# Substitutions in a minibinder against UPF0201 protein AKJ45_00070

The starting design was a 63-residue minibinder that laid two helices against the UPF0201 protein AKJ45_00070, from candidate division MSBL1. All structures and outcomes described here came from a structural model, and although plausible, they are predictions untested by experiment.

Target sequence: MRIEVRAKVHHTEDPDKIKDVIRKIFPNMNIGLEEDSVMGRNSSLDSLEQLKNKLRLQAIRDSARSVMLEGRKNNSLSFMLNRQAATVGKISFSNGETALGPIIVTIESENLDRVVDYLAPSTRGK

Starting binder sequence: SKEELEEELRRLIEALRPTIARLEAAIRSGNGSPRPIRILIIEIKQLAPIIEERRREIEEASQ

Folding the sequences together gives this model.
């Protein structure tokens, strides 16, 4: 399994602040600057635990599940988060057409259904 | 601090305004794919309560 989080760094931005924003949602990432982007990487599902908790606490697991299922292609799953919501430690999924761009999350796994079920279990029947 | 909350609120509102404008433009074109429109709606719906929470926190800090 490979997990990657990317956010573009514009010339007016401080990369360290962008790393801090990513750490609010993904505290256990190996984060570095690569070309014009901050990149976070991890190979463990445990690195997604804070995202899972925020999706539950904000009561947005149904919409998250829908976005993530639609973001699947082959053995890869991708979705985008609103960067400004992330600065305050909150999750908002994004269409990616914001001024500074989104946070792009990419997850490669041979079992993407397990990843989706971990992050956003169905709330139906609860 | 109150000043930090006010700056965060300003940035959240600045994220919301263009998202609404993109949704309005997509609706007016009549040719937009349903998925981009749906994600824009989700983004607006998820940003709104975050903004309201920050407004309440600023109000409490002002008292």
């Amino acid at each position: 399994m490979r997990i990657e989080v990317r956010a573009k760094v514009h010339h007016t931005e401080d990369p360290d602040k962008i790393k801090d924003v990513i750490r609010k949602i993904f505290p256990n990432m190996n984060i570095g600057l690569e070309e014009d982007s901050v990149m976070g990487r991890n190979s463990s599902l445990d690195s997604l635990e804070q995202l899972k908790n925020k999706l539950r606490l904000q009561a947005i697991r149904d919409s998250a599940r829908s976005v993530m299922l639609e973001g699947r292609k082959n053995n890869s799953l991708s979705f985008m988060l609103n960067r400004q919501a992330a600065t305050v430690g909150k999750i908002s999924f994004s269409n990616g057409e914001t001024a500074l761009g989104p946070i792009i999350v990419t997850i490669e796994s041979e079992n993407l259904d397990r990843v989706v079920d971990y992050l956003a279990p169905s709330t139906r029947g609860k | 601090s109150k000043e930090e909350l006010e700056e965060e609120l300003r940035r959240l509102i600045e994220a919301l305004r263009p998202t609404i404008a993109r949704l309005e433009a997509a609706i007016r074109s009549g040719n937009g794919s349903p998925r981009p429109i749906r994600i824009l709606i989700i983004e607006i719906k998820q940003l709104a309560p975050i903004i309201e929470e920050r407004r309440r926190e600023i109000e409490e800090a002002s008292q």

Binder helix 2 made most of the contacts, running along the target loop from K90 to N95. Near its middle, binder E43 hydrogen-bonded to target N82, S94 and the backbone of N95, while binder Q46 bonded to target S63 and the backbone of F93. Binder I39, L40, I42, L47 and I50 supplied packing around this polar center. Salt bridges flanked it, from binder R35 and R38 to target E70 and from binder E53 to target K90, and binder R54 reached the backbone of target V88.

On binder helix 1, E8 rested on target V88, and R11, L12 and A15 gathered around target Q84. Farther along, binder R22 paired with target E97. Each mutant carried one substitution in the binder and was compared with the template, meaning the best design up to that point.

1. E8Y was predicted to destabilize the complex severely. The glutamate on helix 1 had leaned against target V88, and with tyrosine there the binder could no longer be placed reliably. The ring may have been too bulky for this spot, although no dependable contacts remained to confirm that. The starting design stayed the template.

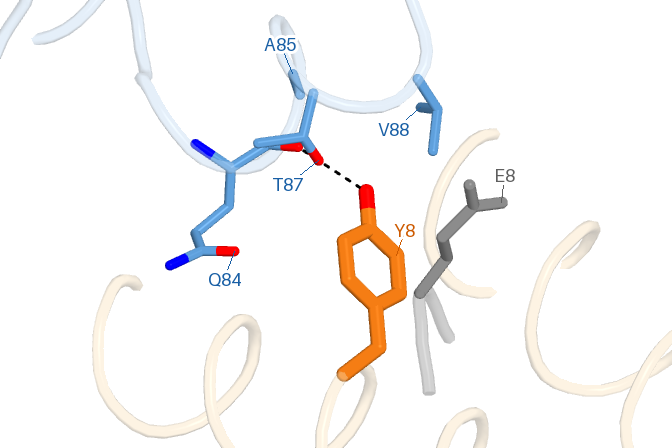
Close-up of E8Y near target Q84, A85, T87 and V88, with the old side chain in gray, the new one in orange and target residues in blue. Throughout, dashed lines are the polar contacts of just the one model drawn; only those that persist from model to model count as bonds in the text.

2. R22H gave a much lower predicted affinity. The arginine had held target E97 through a salt bridge, packing and a hydrogen bond to its backbone, whereas the mutant had no well-defined binding mode. Histidine is shorter and mostly uncharged, so the starting design probably depended on this charge pair. The substitution was dropped.

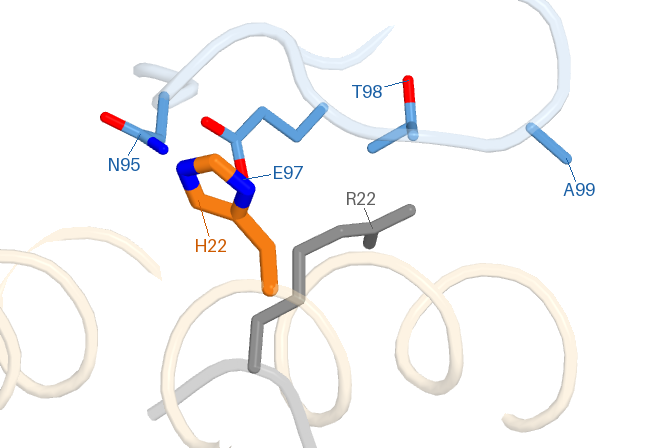
R22H laid onto the earlier design's pose, beside target N95, E97, T98 and A99.

3. P36R was predicted to stabilize the complex greatly. The proline, early in helix 2, had only grazed target N95. Arginine reached out to form a salt bridge with target E97, and neighboring binder R35 gained packing against target E70. A long, positive side chain apparently suited this acidic part of the target, where E97 was now held from both binder helices. This mutant became the template.

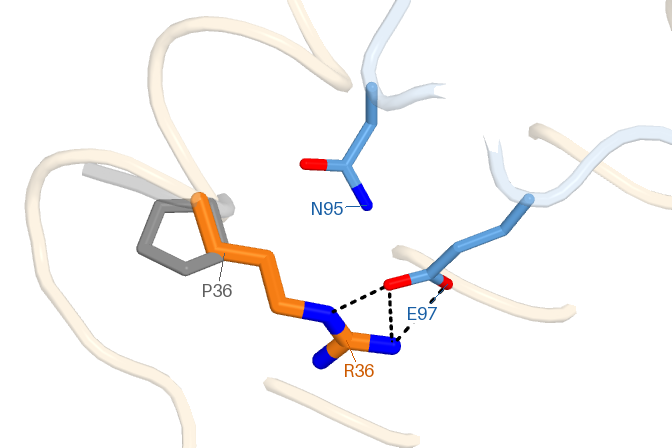
P36R with target N95 and E97.

4. With E43Y, predicted affinity fell far below that of the new template. The glutamate had hydrogen-bonded to target N82, S94 and the N95 backbone while lying against F93 and S94. No trustworthy arrangement of the complex emerged for tyrosine. Its large ring and single hydroxyl were presumably unable to stand in for a compact carboxylate that accepts hydrogen bonds from several directions.

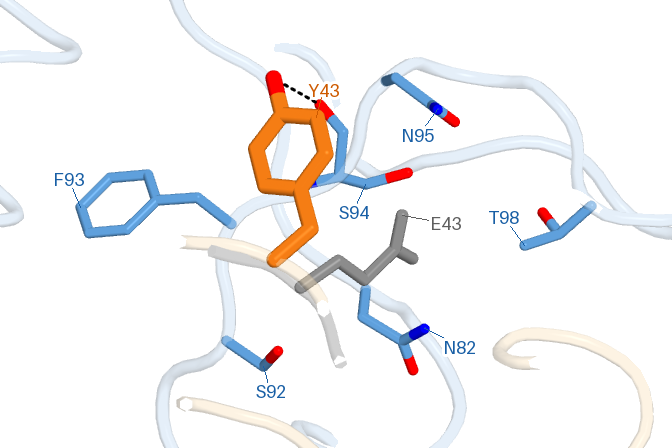
E43Y among target N82, S92, F93, S94, N95 and T98.

5. E43Q was also predicted to destabilize the complex strongly, and it left the binder's position uncertain. Glutamine has nearly the shape of glutamate, but it loses the charge and exchanges one accepting oxygen for a donating amide nitrogen. The result suggested that the polar groups around target N82, S94 and N95 needed the carboxylate itself.

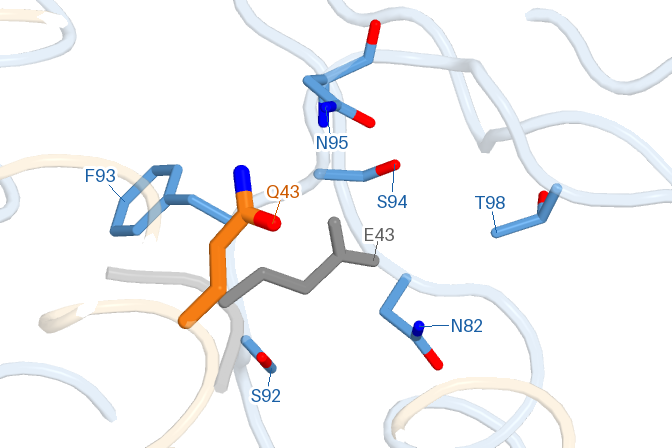
E43Q beside target N82, T98 and the loop from S92 to N95.

6. For E43L, predicted affinity was again much lower, with no reliable binding mode. Leucine might offer packing against target F93 and S94, but its side chain cannot make any of the glutamate's hydrogen bonds. Aromatic, amide and aliphatic replacements had all fared alike, which pointed to the lost carboxylate as the common cause. The template kept E43.

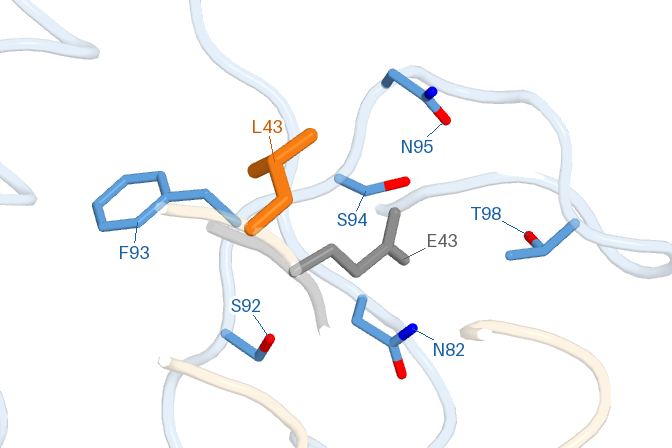
E43L shown with target N82, S92, F93, S94, N95 and T98.

7. I39M left predicted affinity about the same. In the template, this helix 2 isoleucine lay against target S94 and N95. Methionine kept N95 and exchanged S94 for V67 and F93, while binder I42 lost its contact with target S63. The gains and losses in packing seemed to cancel, and isoleucine was retained.

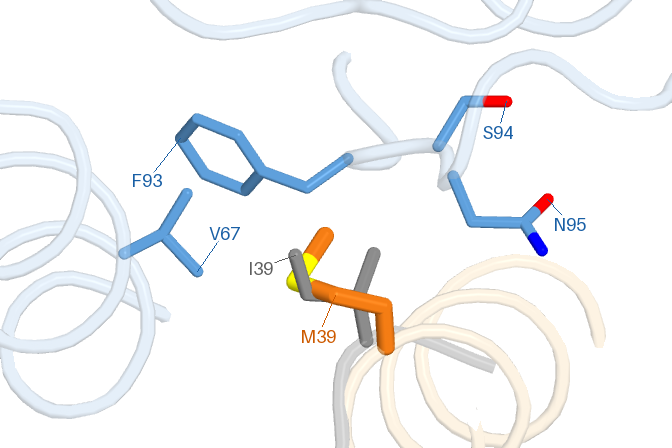
I39M next to target V67, F93, S94 and N95.

8. R22H, now made in the template carrying P36R, had essentially no effect on the predicted stability of the complex. Histidine gave up the salt bridge to target E97 but still touched that residue and hydrogen-bonded to its backbone. The only difference from mutant 2 was binder R36, whose own salt bridge to E97 probably made the charge at position 22 dispensable. The cost of a substitution thus depended on the rest of the binder. R22 stayed in the template.

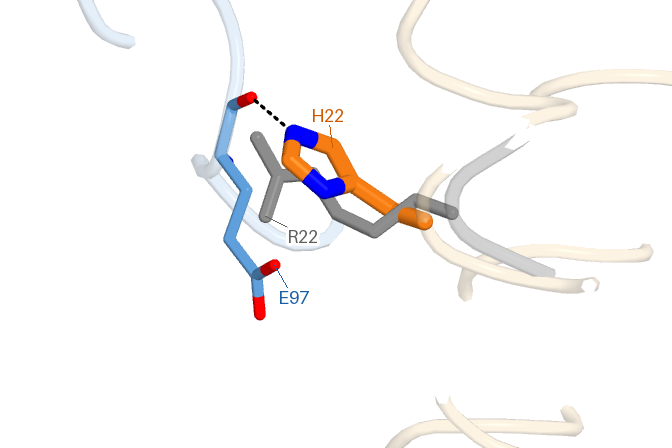
R22H and target E97.

9. E8Q made no appreciable difference to predicted affinity. Glutamine rested on target V88 just as glutamate had, which suggested that this contact relied on side-chain shape more than on charge. The same exchange had been very costly at binder position 43, where the carboxylate had hydrogen-bonding partners. The template was unchanged.

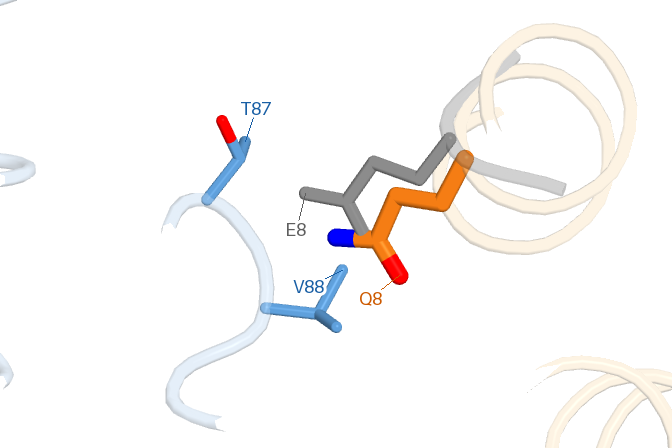
E8Q near target T87 and V88.

10. E8F was predicted to destabilize the complex by a wide margin. Where the template had glutamate against target V88, the mutant could not be positioned with any certainty. Phenylalanine behaved as tyrosine had in the starting design, so the hydroxyl was unlikely to be responsible. Given that glutamine was tolerated, the rigid aromatic ring was the likelier problem.

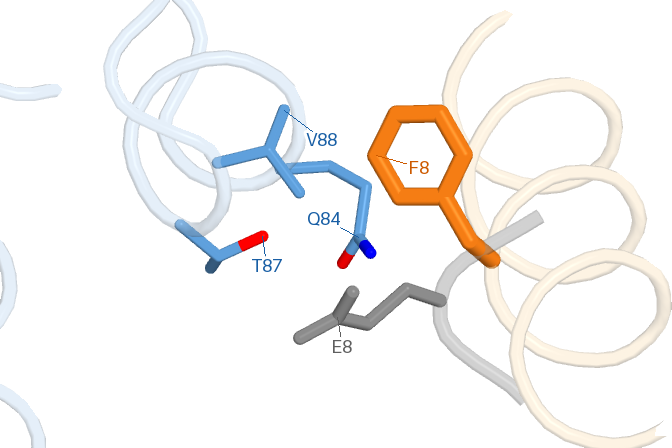
E8F with target Q84, T87 and V88.

11. L47D lowered predicted affinity sharply. The leucine, one helical turn beyond binder E43, had packed against target S92, and the aspartate mutant yielded no convincing complex. Aspartate removed nonpolar surface and would have put another negative charge near E43, and either change could have contributed.

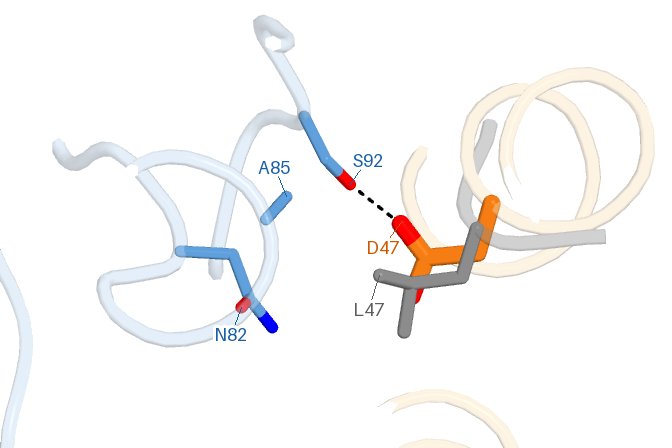
L47D beside target N82, A85 and S92.

12. With R36E, predicted affinity was lower than the template's. The salt bridge to target E97 gave way to two negative charges close together, and binder R22 lost its salt bridge to E97 as well. New packing of binder R11 on target Q84 and of binder L47 on target N82 evidently did not compensate. The charge reversal supported the idea that position 36 helped through its positive charge, and arginine was kept.

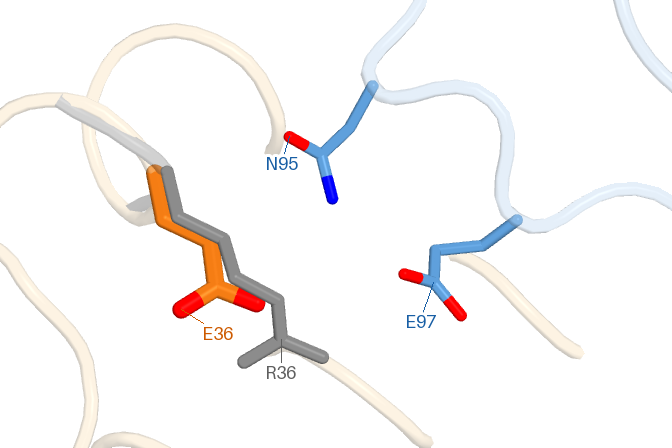
R36E alongside target N95 and E97.

13. L47I was predicted to destabilize the complex, though less drastically than L47D. Isoleucine preserved the contact with target S92 and added one with N82, so the contacts did not explain the loss. Its branch close to the backbone may have suited this helical position less well than the shape of leucine.

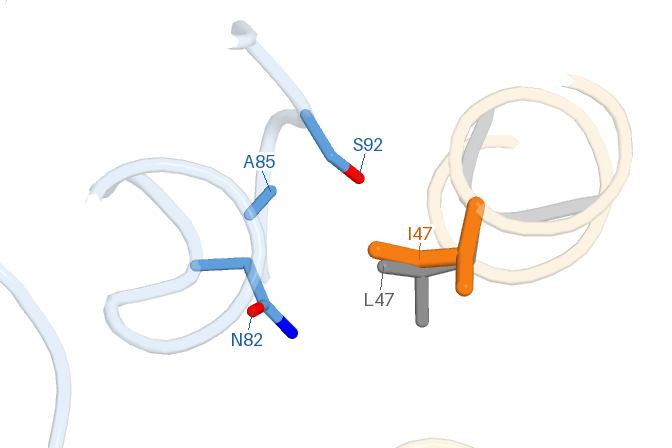
L47I with target N82, A85 and S92.

14. L47S brought a large drop in predicted affinity, and the binder had no settled placement. Serine is small, polar and uncharged, so an added negative charge was not required for a severe loss here. Together with L47D, this suggested that the nonpolar bulk of leucine over target S92 mattered. Leucine remained in the template.

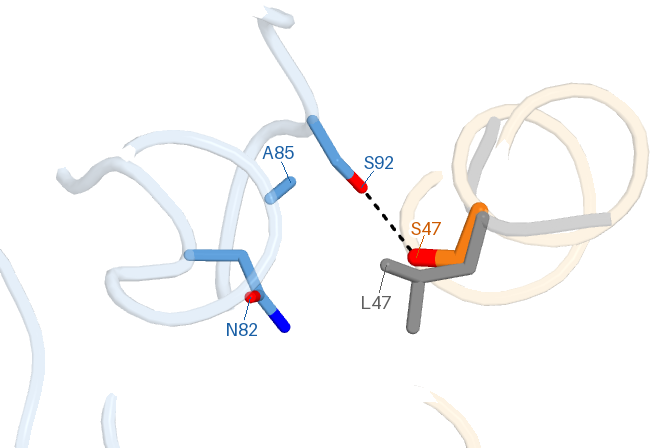
L47S near target N82, A85 and S92.

15. A15D raised predicted affinity. The alanine on helix 1 had simply touched target Q84, whereas aspartate hydrogen-bonded to target N82 and lay against T98. Elsewhere, binder R11 picked up packing on target Q84 and binder L47 on target N82, while binder E43 lost its backbone hydrogen bond to target S92. A short acceptor seemed to make better use of this polar patch than a methyl group had. The mutant, carrying A15D/P36R, became the template.

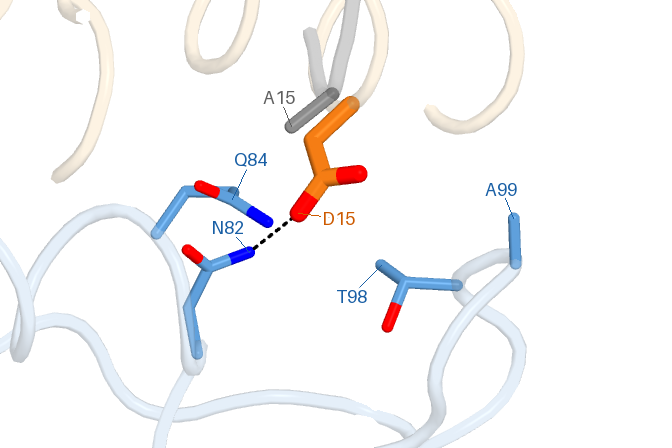
A15D among target N82, Q84, T98 and A99.

16. R11G was predicted to leave the complex about as stable as before. The arginine had lain against target Q84, which glycine hardly reached. That contact therefore appeared to contribute little, and it was probably not the main source of the gain from A15D. The substitution was not carried forward.

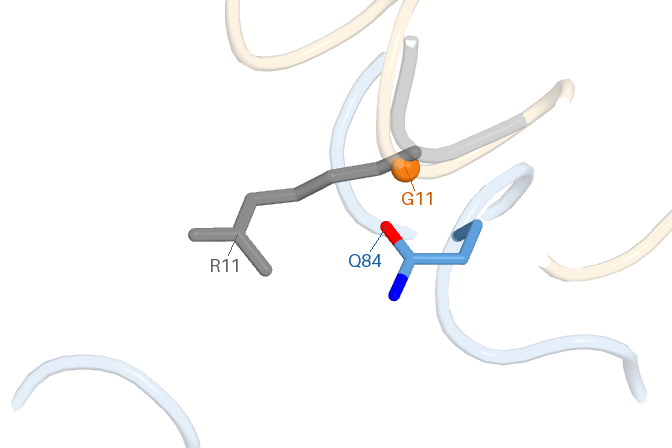
R11G and target Q84.

17. L47P was predicted to be strongly destabilizing to the complex. In this template the leucine touched both target N82 and S92, and with proline no dependable interface was found. Proline lacks the amide hydrogen needed within a helix, so it may have distorted helix 2 near binder E43 and Q46 in addition to removing the leucine's packing.

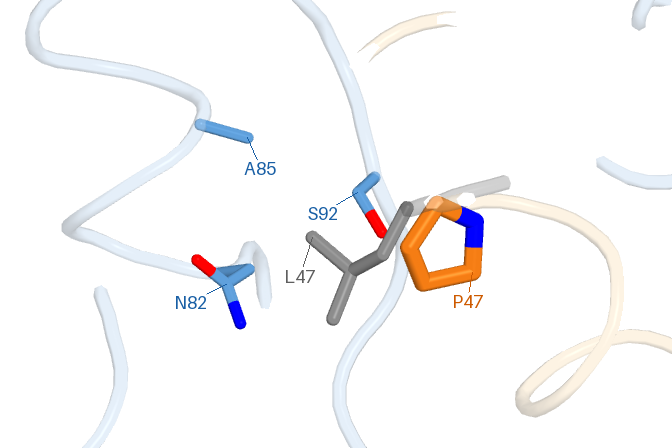
L47P shown with target N82, A85 and S92.

18. L40Y resulted in lower predicted affinity. Tyrosine kept the leucine's contact with target N95 and added a hydrogen bond to target E97. Binder T19 and E43 also gained hydrogen bonds to N95, and binder L12 met target A85. However, E43 lost its hydrogen bond to target S94 and its packing on F93, and binder L47 came away from target N82. The disturbance around E43 may have outweighed the added contacts, and L40 was retained.

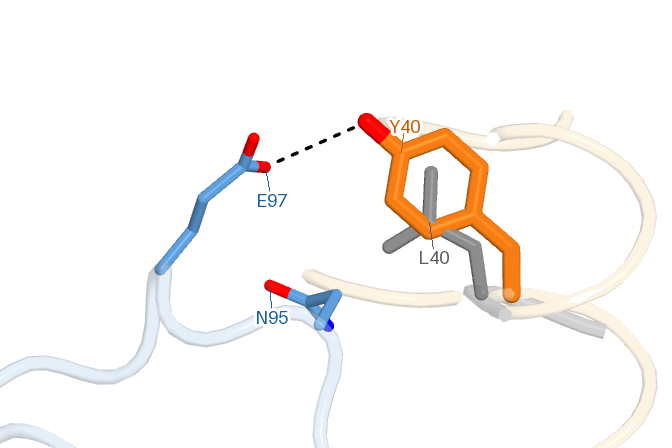
L40Y beside target N95 and E97.

The best design overall was mutant 15, A15D/P36R. Its predicted affinity was far higher than that of the starting design, and its interface was modelled with confidence.

Final binder sequence: SKEELEEELRRLIEDLRPTIARLEAAIRSGNGSPRRIRILIIEIKQLAPIIEERRREIEEASQ

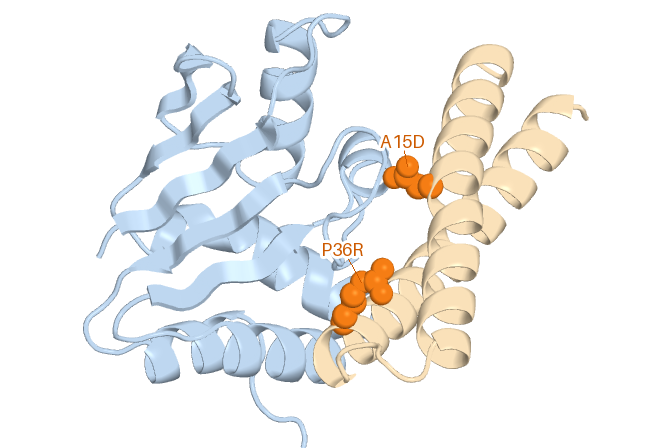
The whole final complex, with the target in pale blue, the binder in pale orange and the side chains changed by A15D/P36R as orange spheres.

For this target, the predictions favored a binder anchored on helix 2 by glutamate at position 43, bonded to target N82, S94 and the N95 backbone, and by leucine at position 47, set against target N82 and S92. Neither tolerated any replacement tried, even the closely related glutamine or isoleucine. The predictions also favored positive charge facing target E97: arginine at binder position 36 gave the largest gain, and with it present, position 22 could be arginine or histidine. On helix 1, aspartate at position 15 added a favorable hydrogen bond to target N82. Binder Q46 and the salt bridges to target E70 and K90 were present in both the starting and final designs, but their importance was not tested.

There was room for glutamine at binder position 8, glycine at 11 and methionine at 39, none with a predicted benefit. The predictions disfavored aromatic rings at position 8, tyrosine at 40, negative charge at 36, loss of the carboxylate at 43, and small polar residues or proline at 47. They also disfavored leaving target E97 without a positively charged partner.